# Tuning a minibinder against a DUF4431 protein

A leucine sits in a loop of the target with an aspartate and a glutamate right after it, a greasy side chain in acidic company. The target is a DUF4431 domain-containing protein from Methylobacteriaceae, and the site also takes in a histidine-rich loop and several strands. The binder is a 70-residue minibinder. All structures and binding outcomes here are computational estimates, and none has been measured.

Target sequence: MRGRMARLWLALAVAVSSSAAMAGAAAAPCYRYTERLTFSGTLAIKTYPGPPNYESVAQGDRPETVLVLLLPKPVCIEANKADASGLDEAVSGVRAVQLAATRKQLGVSSGQKVRVSGTVFAAHTGHHHTPIVMSEVKAEEAR

Starting binder: MLTIKFKNGEKYEFPSNDGTSFEIKTYDEKEKGLLLIRVTQGNPDDDIITDLYYSKKLGKVVKVNKVIVQ

In silico complex, binder last:
């Protein structure tokens, strides 16, 4: 009775992959301290412990009430390597930004969605209650 | 009006009105070569705290940080 040979096919897979193109798809870069930044978020009025110990209002520290912008998503700021002060270090996971502004200056209320612009700096004293603080704050048109 | 002038010609002006108070404190950040000049402007509704970081090496202000507290 007739038997036939099994054929073996060697498939040469040319795996010349262009995987270098996948390595070029980078995540969005962090923000920079050297630029005026614009954030959207929810305005909050928050009270923190202030002088002398910055630890507890209930134990006698002076309350400090500030405006804080609550961000819907965390942001990061890359270090400013040209910073002669050495104070503007990299920060990540930022969800809250203290504003050097008053409600009157911004024409806004607590709980309002706002869009603000300003220059930022990294926290390094007891008066800085969020990882970054925004100064030169302007209210932008909200959307 | 409070004015802080530096020998290099830089000046910083802090406006005032009736009821404004000023406090000036200095801190020597020797390890960083910085002199911190903190100007606290007490107004009826808020305090404005301005930190001027003077670099002794560069002979100029290199950082100005401001907060407002109530």
């Amino acid at each position: 009775m007739r038997g036939r040979m099994a054929r073996l096919w060697l498939a040469l897979a040319v795996a010349v992959s262009s995987s270098a193109a996948m390595a070029g798809a980078a995540a969005a870069p962090c923000y920079r301290y050297t630029e005026r930044l614009t954030f959207s978020g929810t305005l909050a009025i928050k009270t923190y412990p202030g002088p002398p110990n910055y630890e507890s209002v209930a134990q006698g520290d002076r309350p400090e009430t500030v405006l804080v912008l609550l961000l819907p998503k965390p942001v990061c700021i890359e270090a400013n390597k040209a910073d002669a002060s050495g104070l503007d270090e990299a920060v990540s996971g930022v969800r809250a930004v203290q504003l050097a502004a008053t409600r009157k200056q911004l024409g806004v209320s607590s709980g309002q969605k706002v869009r603000v612009s300003g220059t930022v700096f990294a926290a390094h004293t007891g008066h800085h209650h969020t990882p970054i603080v925004m100064s030169e704050v302007k209210a932008e048109e909200a959307r | 009006m409070l004015t802080i002038k530096f020998k290099n010609g830089e000046k910083y002006e802090f406006p005032s009105n009736d009821g404004t108070s000023f406090e000036i404190k200095t801190y020597d950040e020797k390890e960083k070569g910085l002199l911190l000049i903190r100007v606290t402007q007490g107004n009826p509704d808020d305090d404005i705290i301005t930190d001027l970081y003077y670099s002794k090496k560069l002979g100029k202000v290199v950082k100005v940080n401001k907060v407002i507290v109530q």

Each variant makes a few swaps in the best binder so far, called the parent. Because the swaps arrive together, an outcome belongs to the whole set.

1. The first variant combines K63R, V67M and Q70R, all in the binder's sixth strand. Lys63 touches the target's Ser85 and forms a salt bridge with its Asp88, Val67 skims a patch including its Phe121 and His128, and Gln70 shares a backbone hydrogen bond with its Thr65. Predicted binding is much weaker, so the parent stays. Arg63 bridges to the target's Asp83 and Asp88, Met67 meets His128, and Arg70 keeps the backbone bond. These contacts look attractive and do not explain the loss.

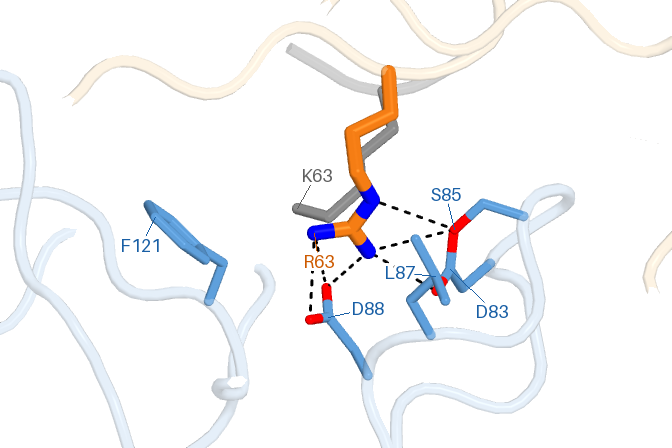
The K63R swap near the target's Asp83, Ser85 and Asp88, with the old side chain gray, the new one orange and target residues blue. Only one of the repeated predictions is pictured each time, with dashes for its possible hydrogen bonds; the discussion ignores those that don't recur across predictions.

2. Next come K63Q and V69L. The binder's Lys63 pairs with the target's Asp88, while Val69 lies against the target's Glu64 and Val66. The pair is predicted to be tolerated but is not adopted. Gln63 hydrogen-bonds to the target's Ser85 and Asp88, and Leu69 retains only the Glu64 contact. A neutral hydrogen-bonding side chain can apparently stand in for the charge at 63.

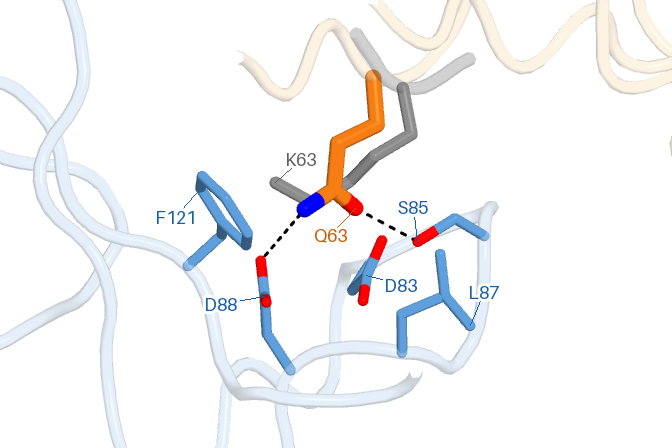
K63Q beside the target's Ser85, Leu87 and Asp88.

3. This variant carries I49K, K66Y and V69A. In the binder's fifth strand, Ile49 rests on the target's His127. Lys66 only grazes the area around the target's Ser135, and Val69 touches its Glu64 and Val66. The result is a large predicted loss, and the set is dropped. No reliable bound structure emerges, so the cause is uncertain, though charging one hydrophobic contact and shrinking another could both be costly.

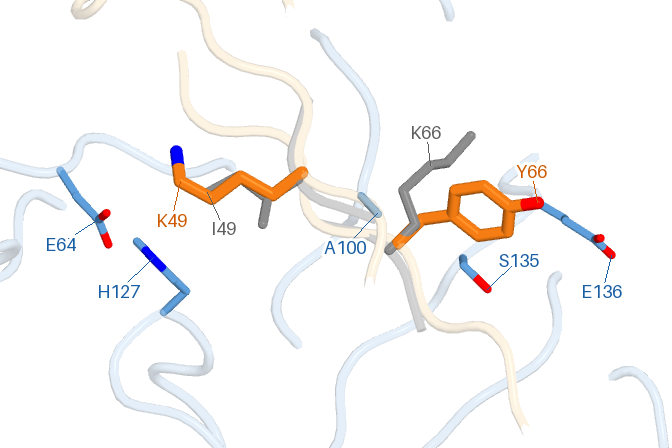
K66Y and I49K, with the target's His127, Ser135 and Glu136.

4. R38Y, K63G and N65I go in together. The binder's Arg38, in strand four, brushes the target's Thr125 and His127, Lys63 pairs with its Asp88, and Asn65 leans on its Phe121. The set is predicted to be very damaging and is discarded. The model cannot place this binder with confidence. Glycine offers no side chain to the acidic loop and tends to destabilize strands, which may contribute.

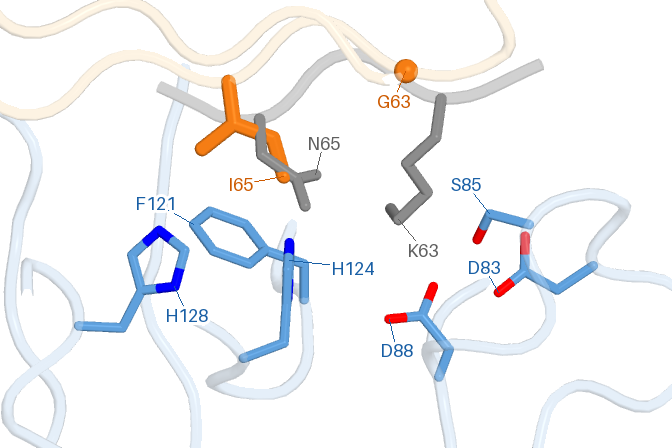
N65I and K63G, with the target's Asp88, Phe121 and His124.

5. The swaps here are Y53I and K66P. The binder's Tyr53, in strand five, touches the target's Leu87 and hydrogen-bonds to its His124, while Lys66 makes only glancing contacts. Predicted binding is stronger, and this variant becomes the parent. Ile53 keeps Leu87 but releases His124, which now meets the binder's Asp51 and hydrogen-bonds to its Asn65. The binder's Leu34 also reaches Leu87, and Pro66 settles against the target's Ser135. Removing the ring may let neighboring residues close in, though the proline could share the credit.

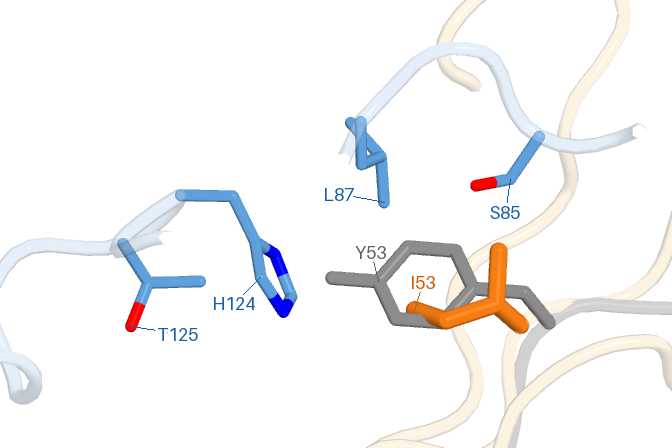
Y53I near the target's Leu87 and His124.

6. N17G, D47Y and I53Y are tried on the new parent. The binder's Asn17, in a loop, and Asp47, in strand five, have no lasting target contact, and Ile53 touches the target's Leu87. This is a predicted loss, and the parent stands. Tyr47 reaches the target's Arg62 and Glu64, and Tyr53 regains its bond to His124, but the binder's Leu34 loses Leu87 and its Asp51 loses His124. That reversal fits the idea that a ring at 53 gets in its neighbors' way.

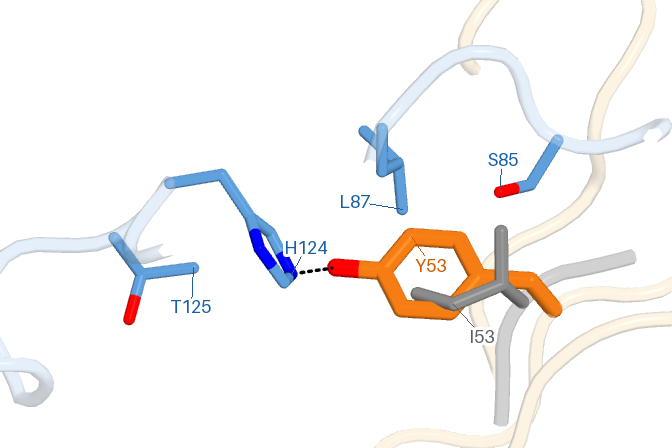
I53Y with the target's Ser85, Leu87 and His124.

7. Now the variant is I49V, I68V and Q70D. The binder's Ile49 contacts the target's His127, Ile68 covers its Ala100, Ala101 and Thr102, and Gln70 bonds to its Thr65 backbone. Predicted binding falls sharply, and nothing carries forward. Val49 still touches His127, Val68 gives up Thr102, and Asp70 adds a salt bridge with the target's Arg103. The shorter side chains may fit less snugly, but the contacts hardly account for so large a drop.

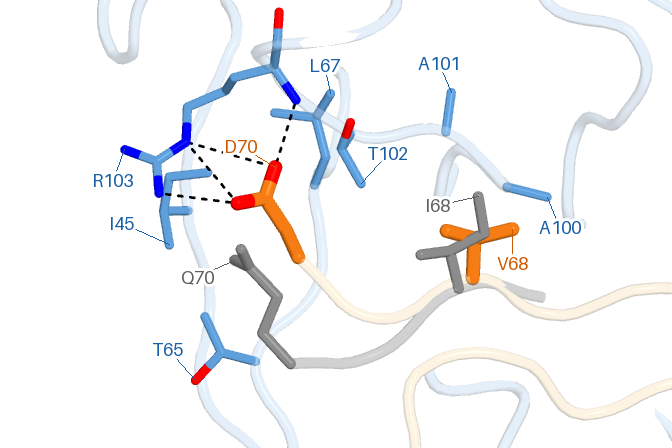
I68V and Q70D near the target's Thr65, Ala100, Thr102 and Arg103.

8. R38H, I53L and I68T follow. In this parent, the binder's Arg38 lies against the target's Thr125 and His127, Ile53 against Leu87, and Ile68 along Ala100 to Thr102. The combination is predicted to be damaging and is set aside. His38 only skims His127, Leu53 keeps Leu87, and Thr68 loses Thr102. Threonine brings a hydroxyl to a nonpolar patch, and leucine suits a strand less well than isoleucine, so either might contribute.

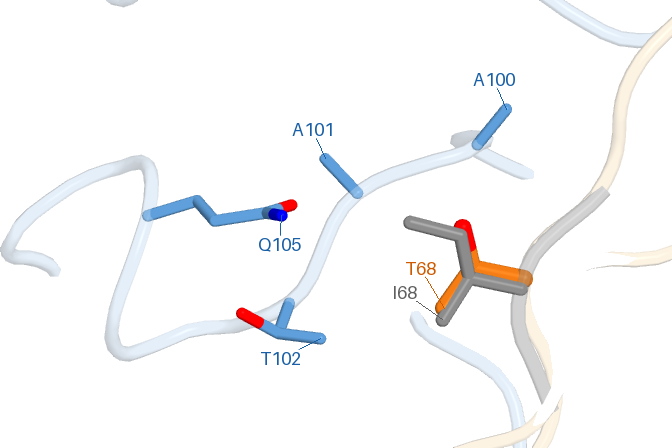
I68T with the target's Ala100, Ala101 and Thr102.

9. This set is K32E, N65K and Q70L. The binder's loop residue Lys32 grazes the target's Leu87, Asn65 touches its Phe121 and bonds to its His124, and Gln70 holds its Thr65 backbone. A large predicted loss leaves the parent in place. Glu32 has no stable contact, while Leu70 keeps the backbone bond. Lys65 hydrogen-bonds to the target's Ala122 backbone instead of His124, and the binder's Asp51 loses His124 too. Disturbing that histidine's partners, or putting an acid near the acidic loop, could be responsible.

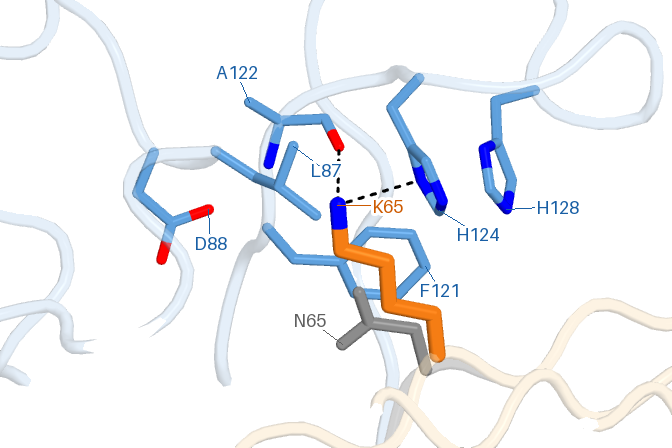
N65K among the target's Phe121, Ala122, His124 and His128.

10. L34E, R38E and P66A are combined. In strand four, the binder's Leu34 touches the target's Ser85 and Leu87, and Arg38 touches its Thr125 and His127. Pro66 sits on the target's Ser135. Predicted binding is about unchanged, and the parent is kept. All three new side chains make only faint contact, while the binder's Lys63 gains the target's Asp83 and its Val67 gains His128. Those additions may compensate, or the original contacts may matter little.

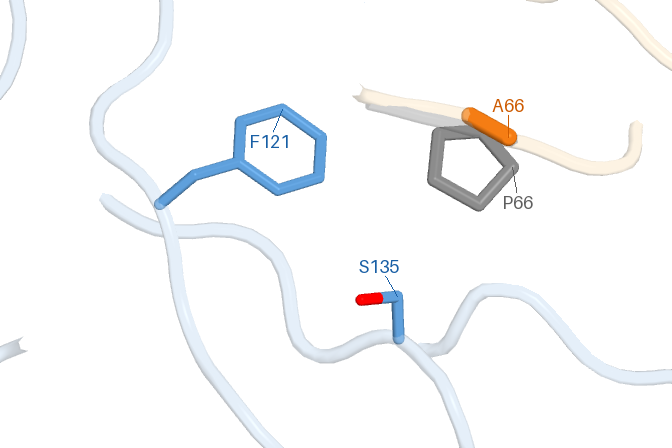
P66A beside the target's Phe121 and Ser135.

11. K63H, V67L and I68W all alter strand six. The binder's Lys63 pairs with the target's Asp88, Val67 skims the patch around its Phe121, and Ile68 covers its Ala100 to Thr102. Predicted binding is far weaker, so the swaps are dropped. There is no trustworthy model of the complex to inspect. One possibility is that bulkier neighbors at 67 and 68 hold the strand away from the target.

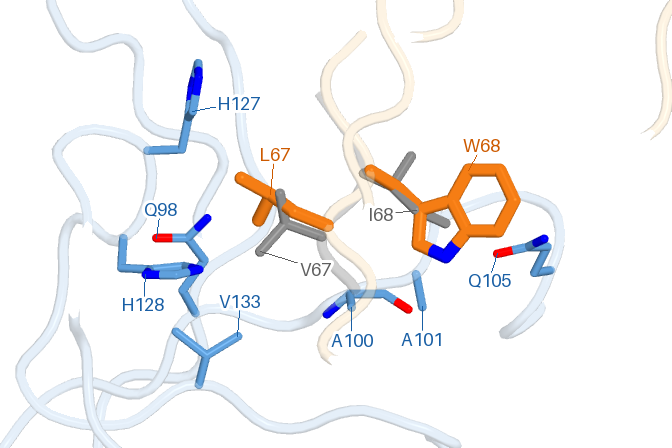
I68W and V67L near the target's Gln98, Ala100, Ala101 and His128.

12. The next swaps are K30P, R38E and I53V. The binder's Lys30 sits in a loop without a steady target partner, Arg38 meets the target's Thr125 and His127, and Ile53 meets its Leu87. The set is predicted to be advantageous and becomes the parent. Pro30 stays clear of the target, Glu38 hydrogen-bonds to His127, and Val53 keeps Leu87. Salt bridges appear from the binder's Lys32 to the target's Glu89 and from the binder's Asp47 to the target's Arg62. A smaller residue at 53 and a stiffer loop may help these form. R38E also appeared in variant 10 without a gain, so it may not suffice alone.

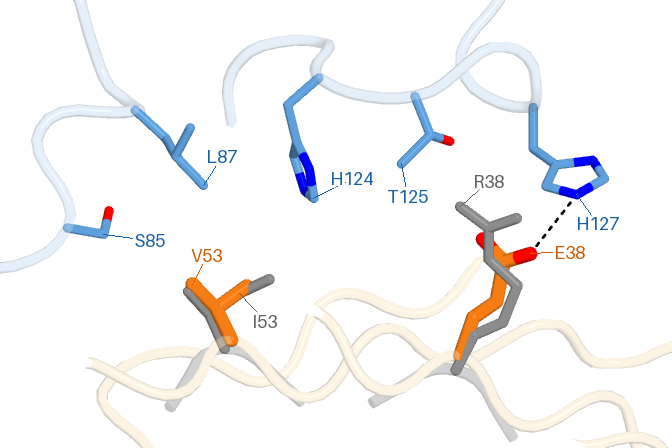
I53V and R38E with the target's Leu87, Thr125 and His127.

13. E38R, N65S and P66R are made together. The binder's Glu38 bonds to the target's His127, Asn65 engages its Phe121 and His124, and Pro66 touches its Ser135. Predicted binding weakens, and the parent remains. Arg38 lies against Thr125 and His127 without the hydrogen bond, Ser65 keeps both partners, and Arg66 makes only light contact. The binder's Asp51 loses His124 and its Lys63 loses the target's Ser85, which suggests a looser fit overall.

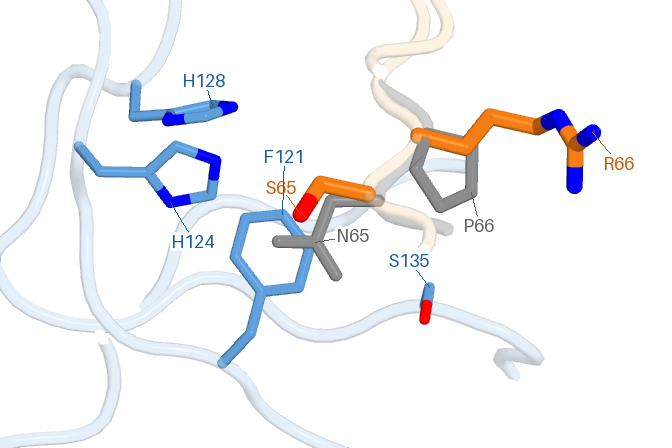
N65S and P66R near the target's Phe121, His124 and Ser135.

14. This variant pairs I49M with V62S. The binder's Ile49 rests on the target's His127, and Val62, in strand six, on its Ala84 and Ser85. The outcome is a predicted loss, so neither swap is kept. Met49 still reaches His127, but Ser62 scarcely meets Ser85, and the binder's Lys63 slips off that serine. Both swaps remove a beta-branched hydrophobic residue, which may cost strand stability as well as contact.

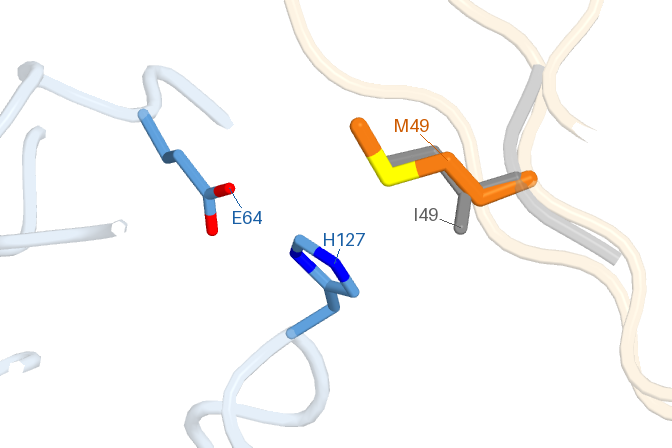
I49M with the target's Glu64 and His127.

15. V53F and V67T come next. The binder's Val53 touches the target's Leu87, and Val67 lightly brushes a patch including its Gln98 and His128. The pair is predicted to be damaging and is left behind. Thr67 hydrogen-bonds to Gln98, and Phe53 spans Leu87 and the target's His124. However, the binder's Lys32 and Leu34 both lose Leu87, and Lys32 loses its bridge to the target's Glu89. Again a ring at 53 seems to displace its neighbors.

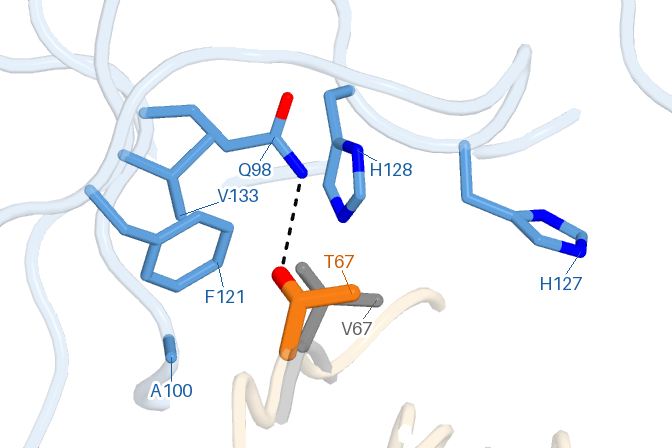
V67T among the target's Gln98, Phe121 and His128.

16. I68V and Q70L are tried as a pair. The binder's Ile68 now touches the target's Ala100 and Ala101, and Gln70 bonds to its Thr65 backbone. Predicted binding holds level, and the parent stays. Val68 keeps both alanines, while Leu70 keeps the bond and adds contact with the target's Thr65, Leu67 and Thr102. Although the parent differs, this hints that the other swaps drove the losses in variants 7 and 9.

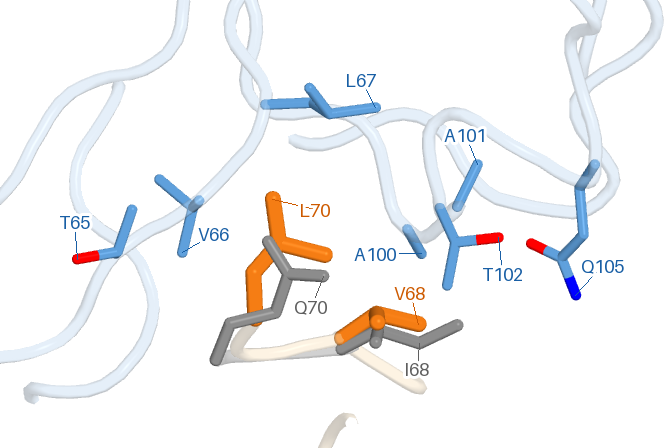
I68V and Q70L near the target's Thr65, Leu67, Ala100 and Thr102.

17. Here the swaps are L34I and D47E. The binder's Leu34 touches the target's Ser85 and Leu87, and Asp47 pairs with its Arg62. Both together are predicted to be tolerated, without displacing the parent. Ile34 and Glu47 keep the same partners, as suits such conservative changes. The binder's Leu36 gains the target's His124, perhaps offsetting contacts that its Val62 and Lys63 lose around the target's Ser85.

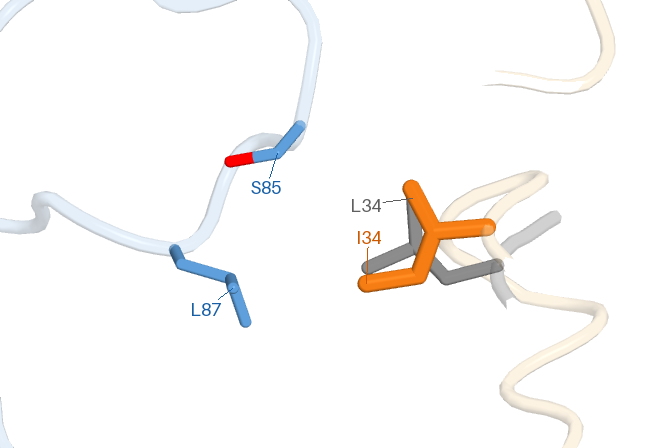
L34I beside the target's Ser85 and Leu87.

The best design is variant 12, which differs from the start by K30P, R38E, Y53V and K66P. Its interface is modelled with confidence, and its predicted binding is much stronger than the starting binder's.

Final binder: MLTIKFKNGEKYEFPSNDGTSFEIKTYDEPEKGLLLIEVTQGNPDDDIITDLVYSKKLGKVVKVNPVIVQ

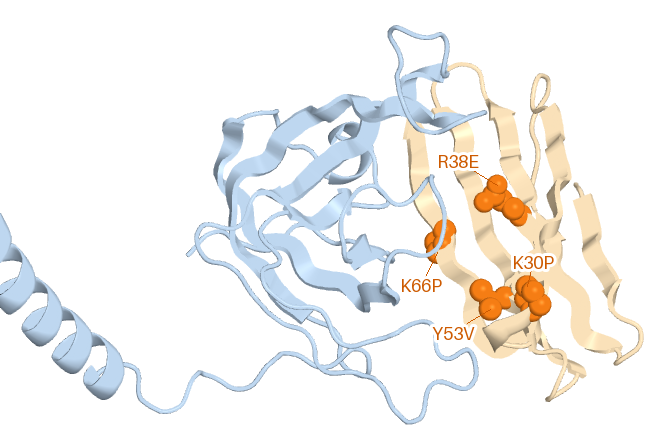
The final complex, with the target pale blue, the binder pale orange and side chains that differ from the start as orange spheres.

## What the predictions favor

At the target's Leu87, the predictions favor a compact, beta-branched residue at binder position 53. Valine or isoleucine features in both gains, while introducing tyrosine, phenylalanine or leucine accompanies losses. Around that leucine, the favored binder has Lys32 facing the target's Glu89, Val62 on its Ala84 and Ser85, and lysine at 63 for its Asp88, with glutamine a tolerated alternative.

At the target's histidine loop, the favored binder offers Asp51 and Asn65 to His124, and Glu38 and Ile49 to His127. An acid at binder position 47 pairs with the target's Arg62. Along the binder's last strand, the predictions favor proline at 66, valine at 67, isoleucine or valine at 68 over the target's alanines, and a backbone bond from 70 to the target's Thr65. Positions 34 and 69 appear more forgiving.

The main things to avoid are rings at 53, extra bulk at 67 and 68, and replacements for Ile49 or Asn65, although each was tried only alongside other swaps. Added contacts are a poor guide on their own, since several variants gain salt bridges or hydrogen bonds while their predicted binding weakens.